Reading a nanobody interface on UreE, one variant at a time

The target is UreE from Pedobacter, a urease accessory protein; proteins of this family help deliver nickel to the enzyme urease. The chain shown may be one domain of it.

Target sequence: MIKVDRVIANLYDDAKSYSNCKIDVLQLEWYDTTKRILRMLTDGGREIAIHHLAQDQLFHGDILHQEGKNIIVVQIIPGPCIVFQPLSFKDMAIVCFEIGNKHIPVFINKDKEVIIAFEEPLYQFLKRGGFKPRKEDRIIERTSTLMIHKWSSSGQVISLASK

The binder is a nanobody, a single antibody domain that reaches its target mainly through three loops, CDR1 to CDR3. Its residues are numbered sequentially along the chain, not by an antibody scheme.

Starting binder sequence: QVQLVESGGGSVQPGESLRLSCQASGRGSNLDVMAWYRQAPGKQRELVARISEDGFPFYGDSAWGRFTISRDNTRNTVYLQMTSLNVEDTAVYYCNGESRDPSWPNFYSFYWGRGTQVTVSS

This is the structural model for those sequences.
């Protein structure tokens, strides 16, 4: 079992240093990328135990382990997502609160798009609500994650309800 | 819209070689990564090889030591040179492309070809 608490590098940032390596893939669902404890098998059948990473989440192309020319690389599975941009602060607050209550991870990018995994009832709910949602295949990379039950460390957003 | 078209598949005998090609065309066809995947009957799709825009290759376990990936950015084409083929290499081979969205740098777009059949039998 390979224990991982730190990402070594990312293939999109440093492909030259890892050229001609043999890749063993750890396939992750995008909603697993922020979990602090994770145990999975690679495609090559190697057991990986991720425990308290130094970074907030795993990204597509992250290198978790290296043994000579053999590297283990994260591959995030692209999947259908609902993507929409609420037009007002009030609508953003309401929709993120409603989605958060269902324990569905909510990602908001710098352009104020809300991105969540596709579910037909949720898509129809948003469509009836006038949010003009789109269905798009996406990988969700590191963005601000809405964490209702934790204090914000940024100092720009303070949650009064933490559980 | 990026389109990926594979060619070069076919039937061969064990020990023989094949070269697969995949040409990317359309808007945004200058891809950050191009790759080959394969899917044998009854198995999950697996990575065979990938290559960065700058030409740095990476290989899956099944390809290691036998296959070579390369790309020609002037033709937006990726190649897979397969040697020492065996029956276990029989699969549909899929071309794949990845890019970061220029408008949404935290998101990746993925493009798939329709696949080309490779059959290795005596």
């Amino acid at each position: 079992m390979i224990k991982v608490d730190r990402v070594i590098a990312n293939l999109y940032d440093d492909a030259k240093s890892y050229s001609n390596c043999k890749i063993d893939v750890l396939q992750l669902e995008w909603y697993d990328t922020t979990k602090r404890i994770l145990r999975m098998l690679t495609d090559g059948g190697r057991e990986i135990a991720i425990h308290h990473l130094a970074q907030d989440q795993l990204f597509h192309g992250d290198i978790l382990h290296q043994e000579g020319k053999n590297i283990i690389v994260v591959q995030i599975i692209p999947g259908p997502c609902i993507v929409f941009q609420p037009l007002s602060f009030k609508d953003m607050a309401i929709v993120c609160f409603e989605i958060g209550n269902k324990h569905i991870p909510v990602f908001i990018n710098k352009d104020k798009e809300v991105i969540i995994a596709f579910e037909e009832p949720l898509y129809q709910f948003l469509k009836r609500g006038g949010f003009k949602p789109r269905k798009e295949d996406r990988i969700i990379e590191r963005t601000s994650t809405l964490m209702i039950h934790k204090w914000s460390s940024s100092g720009q957003v303070i949650s009064l309800a933490s559980k | 819209q990026v389109q990926l078209v594979e060619s070069g598949g076919g039937s061969v005998q064990p020990g023989e070689s094949l070269r697969l090609s995949c040409q990317a065309s359309g808007r945004g066809s200058n891809l950050d990564v191009m790759a080959w995947y394969r899917q044998a009957p009854g198995k999950q799709r697996e990575l065979v090889a990938r290559i960065s825009e700058d030409g740095f290759p990476f290989y899956g376990d099944s390809a290691w030591g036998r296959f070579t990936i390369s790309r020609d950015n002037t033709r937006n084409t990726v190649y897979l040179q397969m040697t020492s083929l065996n029956v276990e290499d029989t699969a549909v081979y899929y071309c794949n492309g990845e890019s970061r969205d220029p408008s949404w740098p935290n998101f990746y777009s993925f493009y798939w070809g329709r696949g080309t059949q490779v059959t290795v039998s005596s």

Structures and binding effects here are all computational predictions, not measurements.

The site on the target joins two kinds of surface. One is hydrophobic: Leu11, Ala15, Ile23, Pro78, Ile139 and Ile140. The other is polar or charged: Lys22, His60, Gln75 and Asn109. In the starting model, binder CDR2 covers the target's Ala15 to Ile23 stretch, and Phe56 and Phe58 pack there. CDR3 covers His60, Asn109 and Ile139, using Glu98, Phe107, Tyr108 and Phe110. Binder Asp61, in the framework, forms a salt bridge with target Lys22.

What happens with F56N/F58E/F107D/F110Y? In CDR2, Phe56 packs on target Ala15, Lys16 and Ser19, while Phe58 reaches Leu11, Ala15, Tyr18, Ser19, Ile23 and Ile71. In CDR3, Phe107 touches Asn109 and Ile140, and Phe110 touches His60, Pro78 and Ile139.

Prediction: the variant scores far below the starting design, which stays the best design so far. The model finds no placement it trusts, so no new contacts can be read. A likely reason is that two of the swaps put negative charge where aromatic rings had packed.

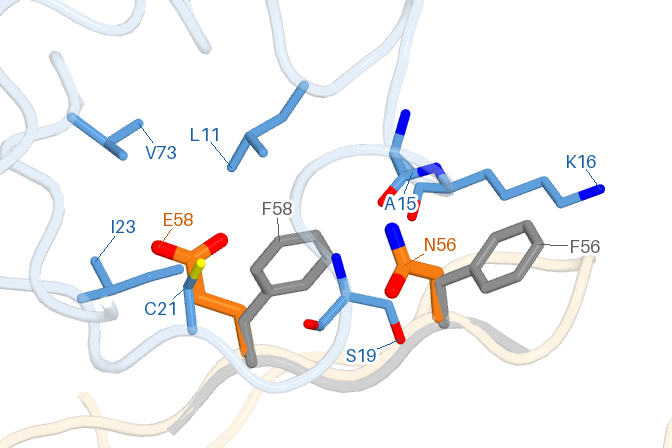
Close-up of F58E and F56N laid onto the earlier pose, near target Leu11, Ala15, Lys16 and Ile23; old side chains are gray, new ones orange and target residues blue. Throughout, dashed lines are the polar contacts of just the one model drawn; only those that persist from model to model count as bonds in the text.

Does V33T/S52E/F107N/Y108W help? Val33 in CDR1 packs on target Tyr12, and Ser52 in CDR2 only grazes Ala15. In CDR3, Phe107 packs on Asn109 and Ile140, and Tyr108 on Tyr12, His60 and Ile139.

Prediction: computed binding goes down sharply, and the starting design is kept. Again there is no reliable placement to inspect. Polar asparagine may be a poor stand-in for Phe107 beside Ile140, though four swaps together cannot prove it.

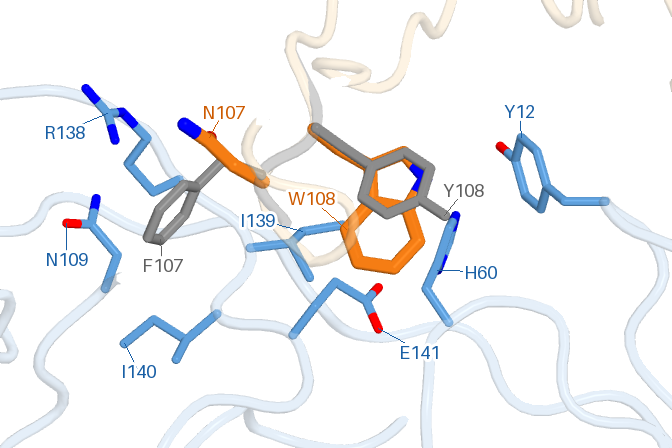
Close-up of F107N and Y108W laid onto the earlier pose, near target Tyr12, His60, Asn109 and Ile139.

How does Y59V/N106W fare? Tyr59, at the end of CDR2, forms backbone-to-backbone hydrogen bonds with target Cys21 and Ile23. Asn106 in CDR3 makes only slight contact with Ile139, Glu141 and Thr143.

Prediction: this is a far poorer predicted binder, so nothing is carried forward. The model does not settle on a docked arrangement. The old contacts do not explain the drop, since valine also has a backbone that could form those hydrogen bonds.

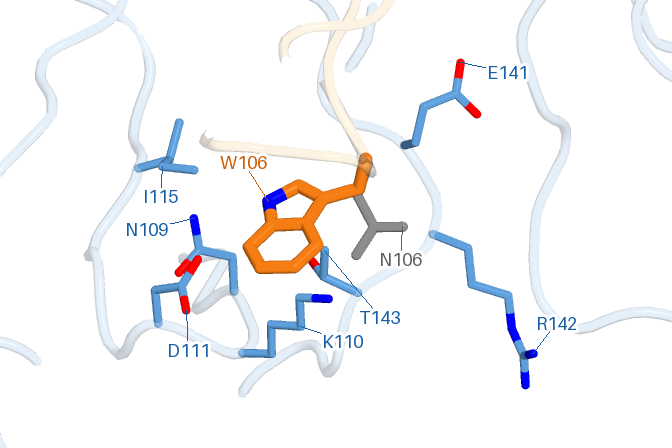
Close-up of N106W laid onto the earlier pose, near target Asn109, Ile115, Glu141 and Thr143.

And F58S/N106S, which places a small serine at both positions? Phe58 packs broadly on target Leu11, Ala15, Tyr18, Ser19, Ile23 and Ile71, while Asn106 lies lightly against Ile139, Glu141 and Thr143.

Prediction: predicted affinity is far lower, and the best design so far is unchanged. With no trustworthy pose and two swaps made together, the contacts cannot show which one matters.

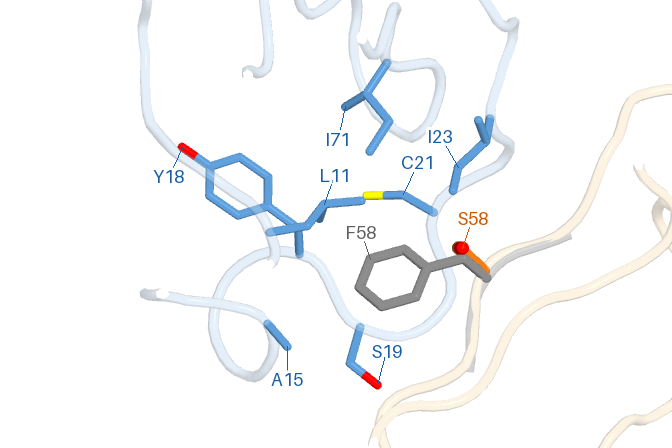
Close-up of F58S laid onto the earlier pose, near target Leu11, Tyr18, Ile23 and Ile71.

What of Y59I/N106F? Tyr59 holds target Cys21 and Ile23 through its backbone, and Asn106 has its light contact with Ile139, Glu141 and Thr143.

Prediction: the variant scores far below the best design so far and is dropped. Its position on the target is unresolved. As with Y59V/N106W, the contacts leave the cause open: either position could be responsible.

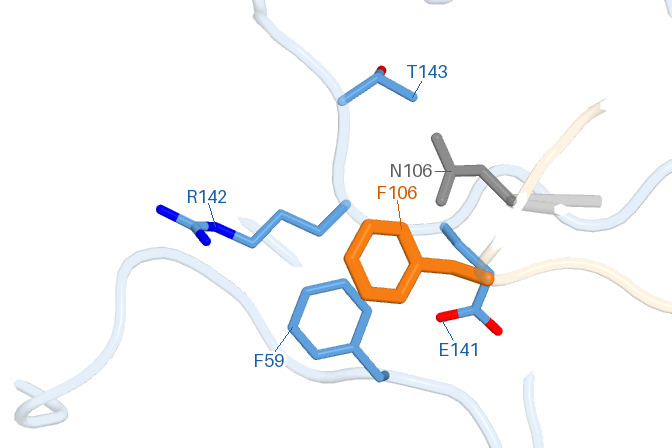
Close-up of N106F laid onto the earlier pose, near target Phe59, Glu141, Arg142 and Thr143.

Now a single swap, F107I. Does a branched aliphatic side chain suit this CDR3 position, where Phe107 packs on target Asn109 and Ile140?

Prediction: computed binding goes up by a large margin, and F107I is carried forward. Ile107 now packs on target Ile115, and neighboring Asn106 gains packing on Glu141. Isoleucine is smaller than phenylalanine but still hydrophobic, which probably suits Ile115.

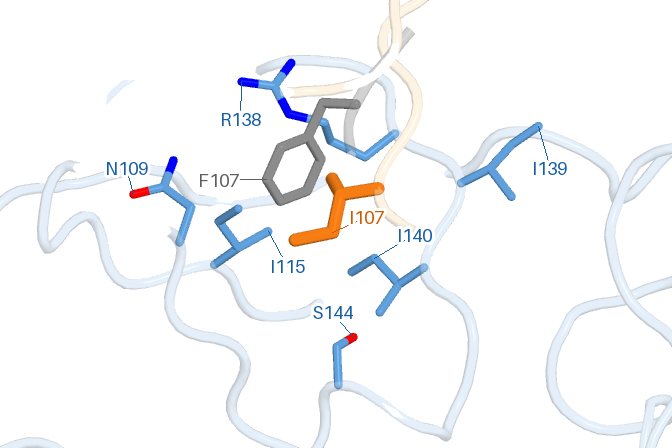
Close-up of F107I near target Asn109, Ile115, Arg138 and Ile140.

Can F56Q/D101L/S103W/W104M add to that? Phe56 packs on target Ala15, Lys16 and Ser19. In CDR3, Asp101 packs on Asn109, Ser103 has no steady contact, and Trp104 packs on Ser144.

Prediction: this is a far poorer predicted binder, and the F107I design stays in place. No dependable pose emerges. Losing the aromatic ring of Phe56 to a polar side chain may contribute, but the other swaps are not ruled out.

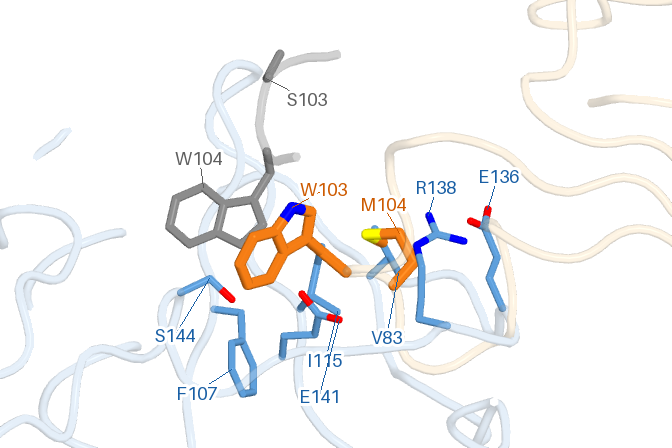
Close-up of S103W and W104M laid onto the earlier pose, near target Phe107, Ile115, Arg138 and Ser144.

Is I107L/S109E an improvement? Both lie in CDR3. Ile107 packs on target Ile115, and Ser109 hydrogen-bonds to Arg138 and packs against it.

Prediction: predicted affinity is far lower, so neither swap is kept. The pose shifts. Leu107 just grazes Asn109, while Glu109 forms a salt bridge with Lys110 and packs on it. Elsewhere, Arg50 loses Leu11, Phe58 loses Ile71, and Asn106 loses its backbone hydrogen bond with Glu141. The new salt bridge apparently does not repay these losses.

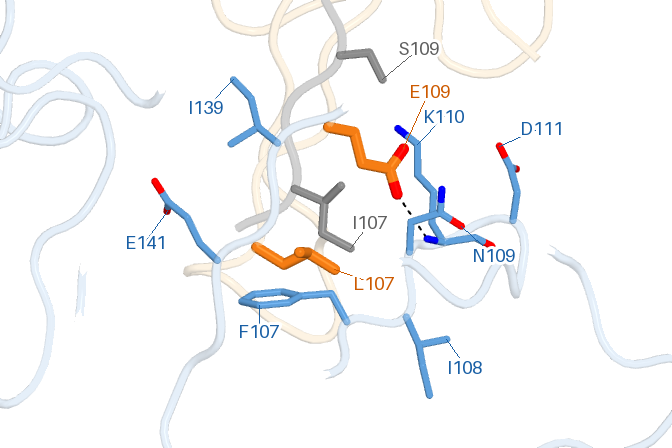
Close-up of I107L and S109E near target Asn109, Lys110, Asp111 and Ile139.

What does Y108N do alone? Tyr108 in CDR3 packs on target Tyr12, His60 and Ile139, and its backbone hydrogen-bonds with the backbone of Ile139.

Prediction: the variant scores far below the best design so far, which is retained. Asn108 keeps the backbone hydrogen bond but loses the packing. Trp64 also loses Lys69, and Asn106 its backbone bond with Glu141. Asparagine is probably too small and polar to replace the aromatic ring.

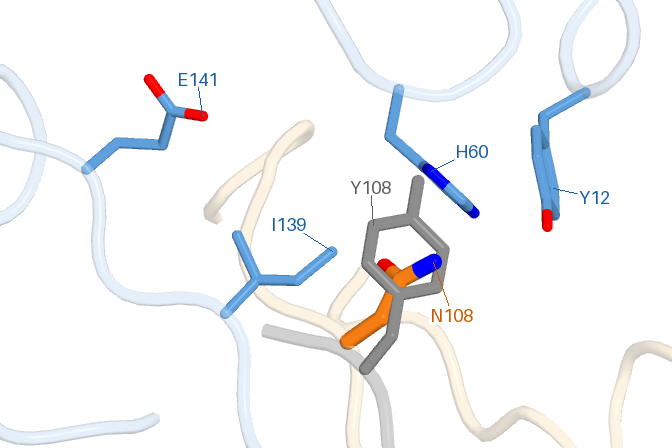
Close-up of Y108N near target Tyr12, His60, Ile139 and Glu141.

Where does N30S/F58N/S99R/W104P lead? Asn30 in CDR1 and Ser99 in CDR3 have no steady target contact. Phe58 packs on target Leu11, Ala15, Tyr18, Ser19, Ile23 and Ile71, and Trp104 on Ser144.

Prediction: this is a better predicted binder, and all four swaps are carried forward. Asn58 gives up most of the packing but keeps Ile23, and its side chain hydrogen-bonds to the backbone of Tyr18 and Cys21. Ser30, Arg99 and Pro104 show no steady contact, and Arg50 loses its hydrogen bond to Tyr12. The new Asn58 bonds may help, but the gain belongs to the set.

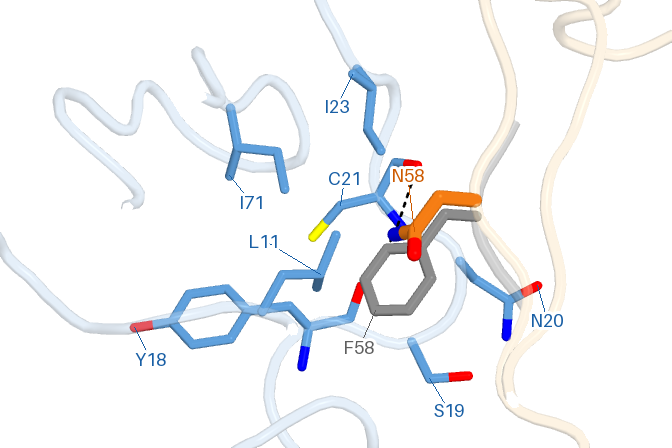
Close-up of F58N near target Leu11, Tyr18, Cys21 and Ile23.

Does P57Y/E98G/Y108L/F110R build on it? Pro57 in CDR2 has a backbone-to-backbone hydrogen bond with target Asn20. In CDR3, Glu98 hydrogen-bonds to Tyr12 and His60, Tyr108 packs on Tyr12, His60, Ile139 and Glu141 and has its backbone bond with Ile139, and Phe110 packs on Pro78 and Ile139.

Prediction: computed binding goes down by a wide margin, and the set is rejected. The pose shifts, and none of the four new residues holds a steady contact. Arg50 loses Ile23, Tyr59 loses its bond with Cys21, and Trp64 loses Lys69. One plausible factor is the charge that F110R brings to a hydrophobic spot.

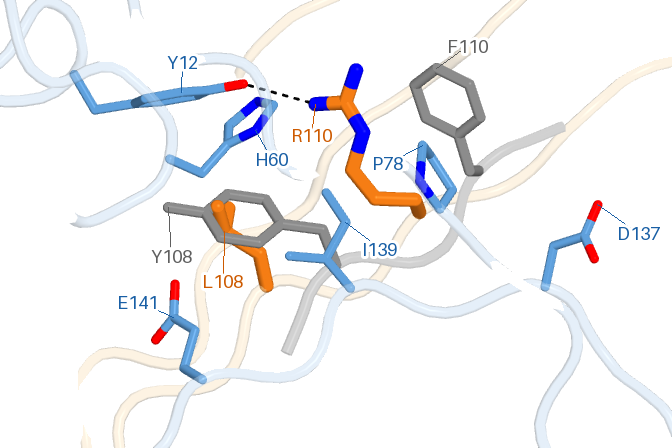
Close-up of Y108L and F110R near target Tyr12, His60, Pro78 and Ile139.

How about R50D/P104T/I107T/S109R? Arg50 in CDR2 packs on target Leu11 and Ile23. In CDR3, Pro104 has no steady contact, Ile107 packs on Ile115 and Arg138, and Ser109 hydrogen-bonds to Arg138.

Prediction: predicted affinity is far lower, leaving the best design so far as it was. The model offers no pose worth reading. Threonine is more polar than isoleucine and may suit Ile115 less, but the swaps are not separated.

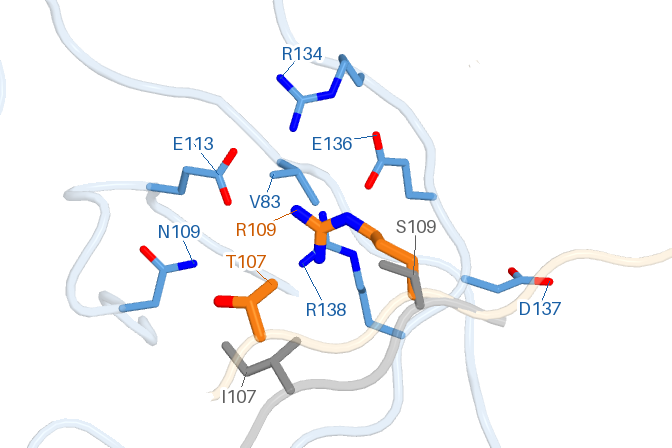
Close-up of I107T and S109R laid onto the earlier pose, near target Asn109, Glu136, Asp137 and Arg138.

Does the hydroxyl of Tyr108 matter? Y108F tests it alone, at the CDR3 position that packs on target Tyr12, His60, Ile139 and Glu141 and shares a backbone hydrogen bond with Ile139.

Prediction: the variant scores level with the best design so far, and the tyrosine stays. Phe108 keeps every one of those contacts, although Ile107 loses Arg138. The aromatic ring, more than the hydroxyl, seems to do the work.

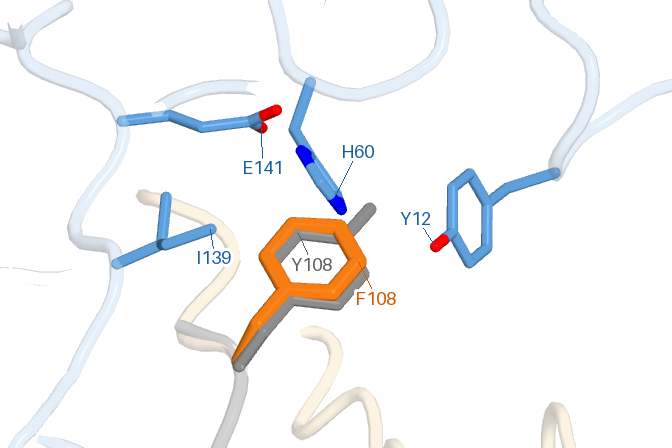
Close-up of Y108F near target Tyr12, His60, Ile139 and Glu141.

What follows from F56H/Y59Q/S103I/F110Y? In CDR2, Phe56 packs on target Ala15, Lys16 and Ser19, and Tyr59 has its backbone bonds with Cys21 and Ile23. In CDR3, Ser103 packs on Lys110, and Phe110 on Pro78 and Ile139.

Prediction: this is a much poorer predicted binder, and none of it is kept. The placement is too uncertain to show new contacts. Added polarity at positions 56 and 110 may hurt, but the set does not isolate it.

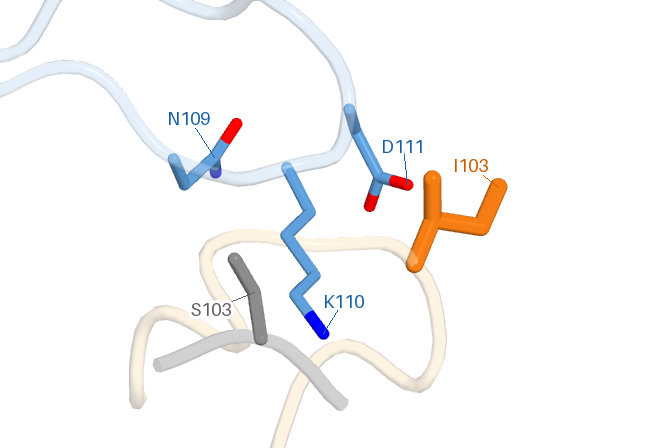
Close-up of S103I laid onto the earlier pose, near target Asn109, Lys110 and Asp111.

Can F56L/N58A/P104R/Y108L do better? Phe56 packs on target Ala15, Lys16 and Ser19. Asn58 packs on Ile23 and bonds to the backbone of Tyr18 and Cys21. Pro104 has no steady contact, and Tyr108 has its packing on Tyr12, His60, Ile139 and Glu141 plus the backbone bond with Ile139.

Prediction: computed binding goes down, plainly but not drastically, and the set is set aside. Leu56 keeps all its contacts. Ala58 keeps only Ile23, Arg104 only grazes Ile108, and Leu108 loses Tyr12 and Glu141. Asp61 gains packing on Lys22 and Arg100 on Tyr12, but Pro105 and Asn106 lose contacts with Glu141. Alanine's side chain cannot form Asn58's hydrogen bonds, a likely part of the cost.

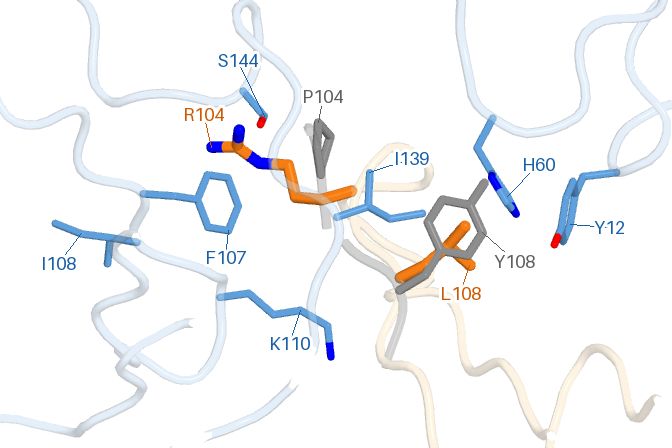
Close-up of Y108L and P104R near target Tyr12, His60, Ile108 and Ile139.

What does P102T/F110L change? Both are in CDR3. Pro102 has no steady contact, and Phe110 packs on target Pro78 and Ile139.

Prediction: predicted affinity is higher, and both swaps are carried forward. Thr102 now packs on Asn109, and Leu110 keeps Pro78 and Ile139, while Pro105 loses Glu141. Leucine probably works because it stays hydrophobic; how the two swaps share the gain is unknown.

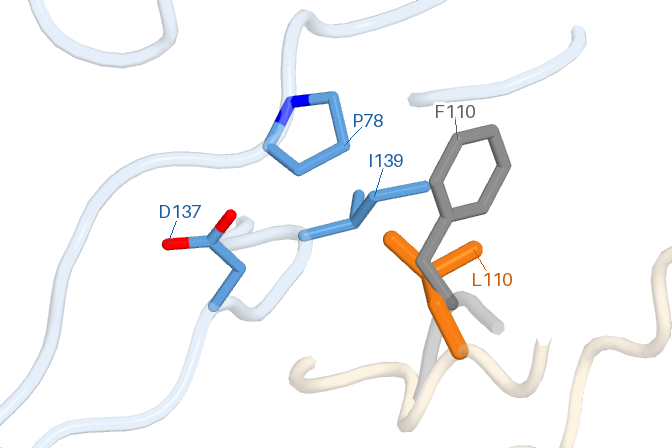
Close-up of F110L near target Pro78, Asp137 and Ile139.

Is R50W worthwhile? In CDR2, Arg50 packs on target Leu11 and Ile23.

Prediction: the variant is about equal to the best design so far, so Arg50 remains. Trp50 packs on Leu11, Tyr12 and Ala15 but gives up Ile23. Asn58 gains a side-chain hydrogen bond to the backbone of Asn20 and packing on Cys21, but loses Leu11. These gains and losses may simply balance.

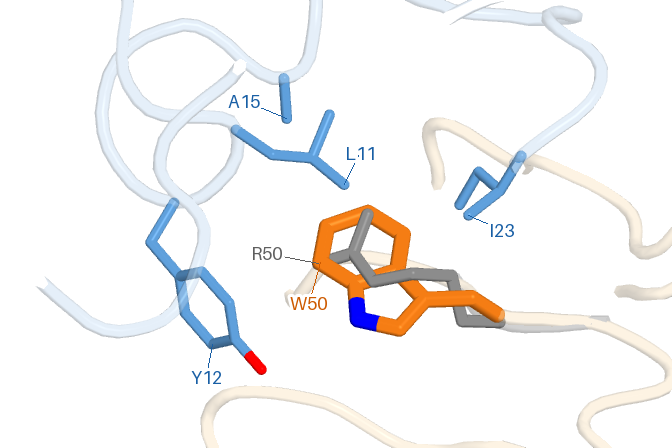
Close-up of R50W near target Leu11, Tyr12, Ala15 and Ile23.

The overall best therefore carries F107I, N30S/F58N/S99R/W104P and P102T/F110L, and is a far better predicted binder than the starting design.

Final binder sequence: QVQLVESGGGSVQPGESLRLSCQASGRGSSLDVMAWYRQAPGKQRELVARISEDGFPNYGDSAWGRFTISRDNTRNTVYLQMTSLNVEDTAVYYCNGERRDTSPPNIYSLYWGRGTQVTVSS

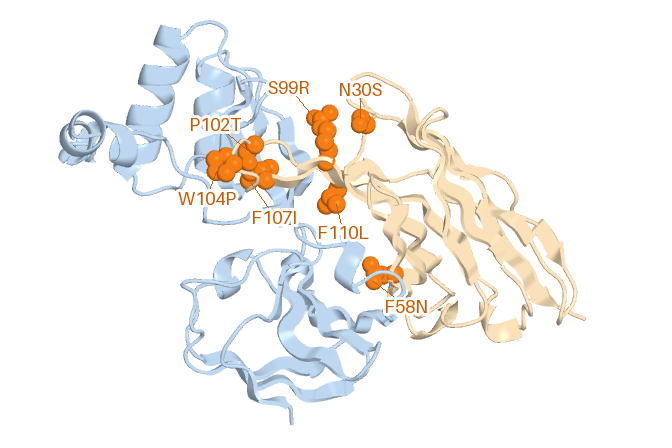
The whole final complex, with the target pale blue, the binder pale orange, and the side chains that differ from the start shown as orange spheres.

What does this target want from a binder? In CDR3, the predictions favor isoleucine at 107, beside target Ile115; polar or acidic replacements appear only in failed sets. Position 108 wants an aromatic ring against Tyr12 and His60: phenylalanine matches tyrosine, while asparagine alone is very costly. Position 110 favors a hydrophobic side chain against Pro78 and Ile139, and sets with arginine or tyrosine there do badly. Small Ser109 is best left beside Arg138, though its replacements were never tried alone.

In CDR2, a hydrophobic side chain at 56 suits Ala15 and Lys16; the sets with polar ones fail. Asparagine at 58 can bond to the target's backbone, and it arrived within a winning set. Position 50 accepts arginine or tryptophan. Tyr59 is best kept, since every set that changes it fails, though none isolates it. Among the unchanged residues, Asp61 pairs with Lys22 and Glu98 hydrogen-bonds to Tyr12 and His60, so both look worth keeping. Above all, avoid placing charge or extra polarity where the binder meets the target's hydrophobic patches.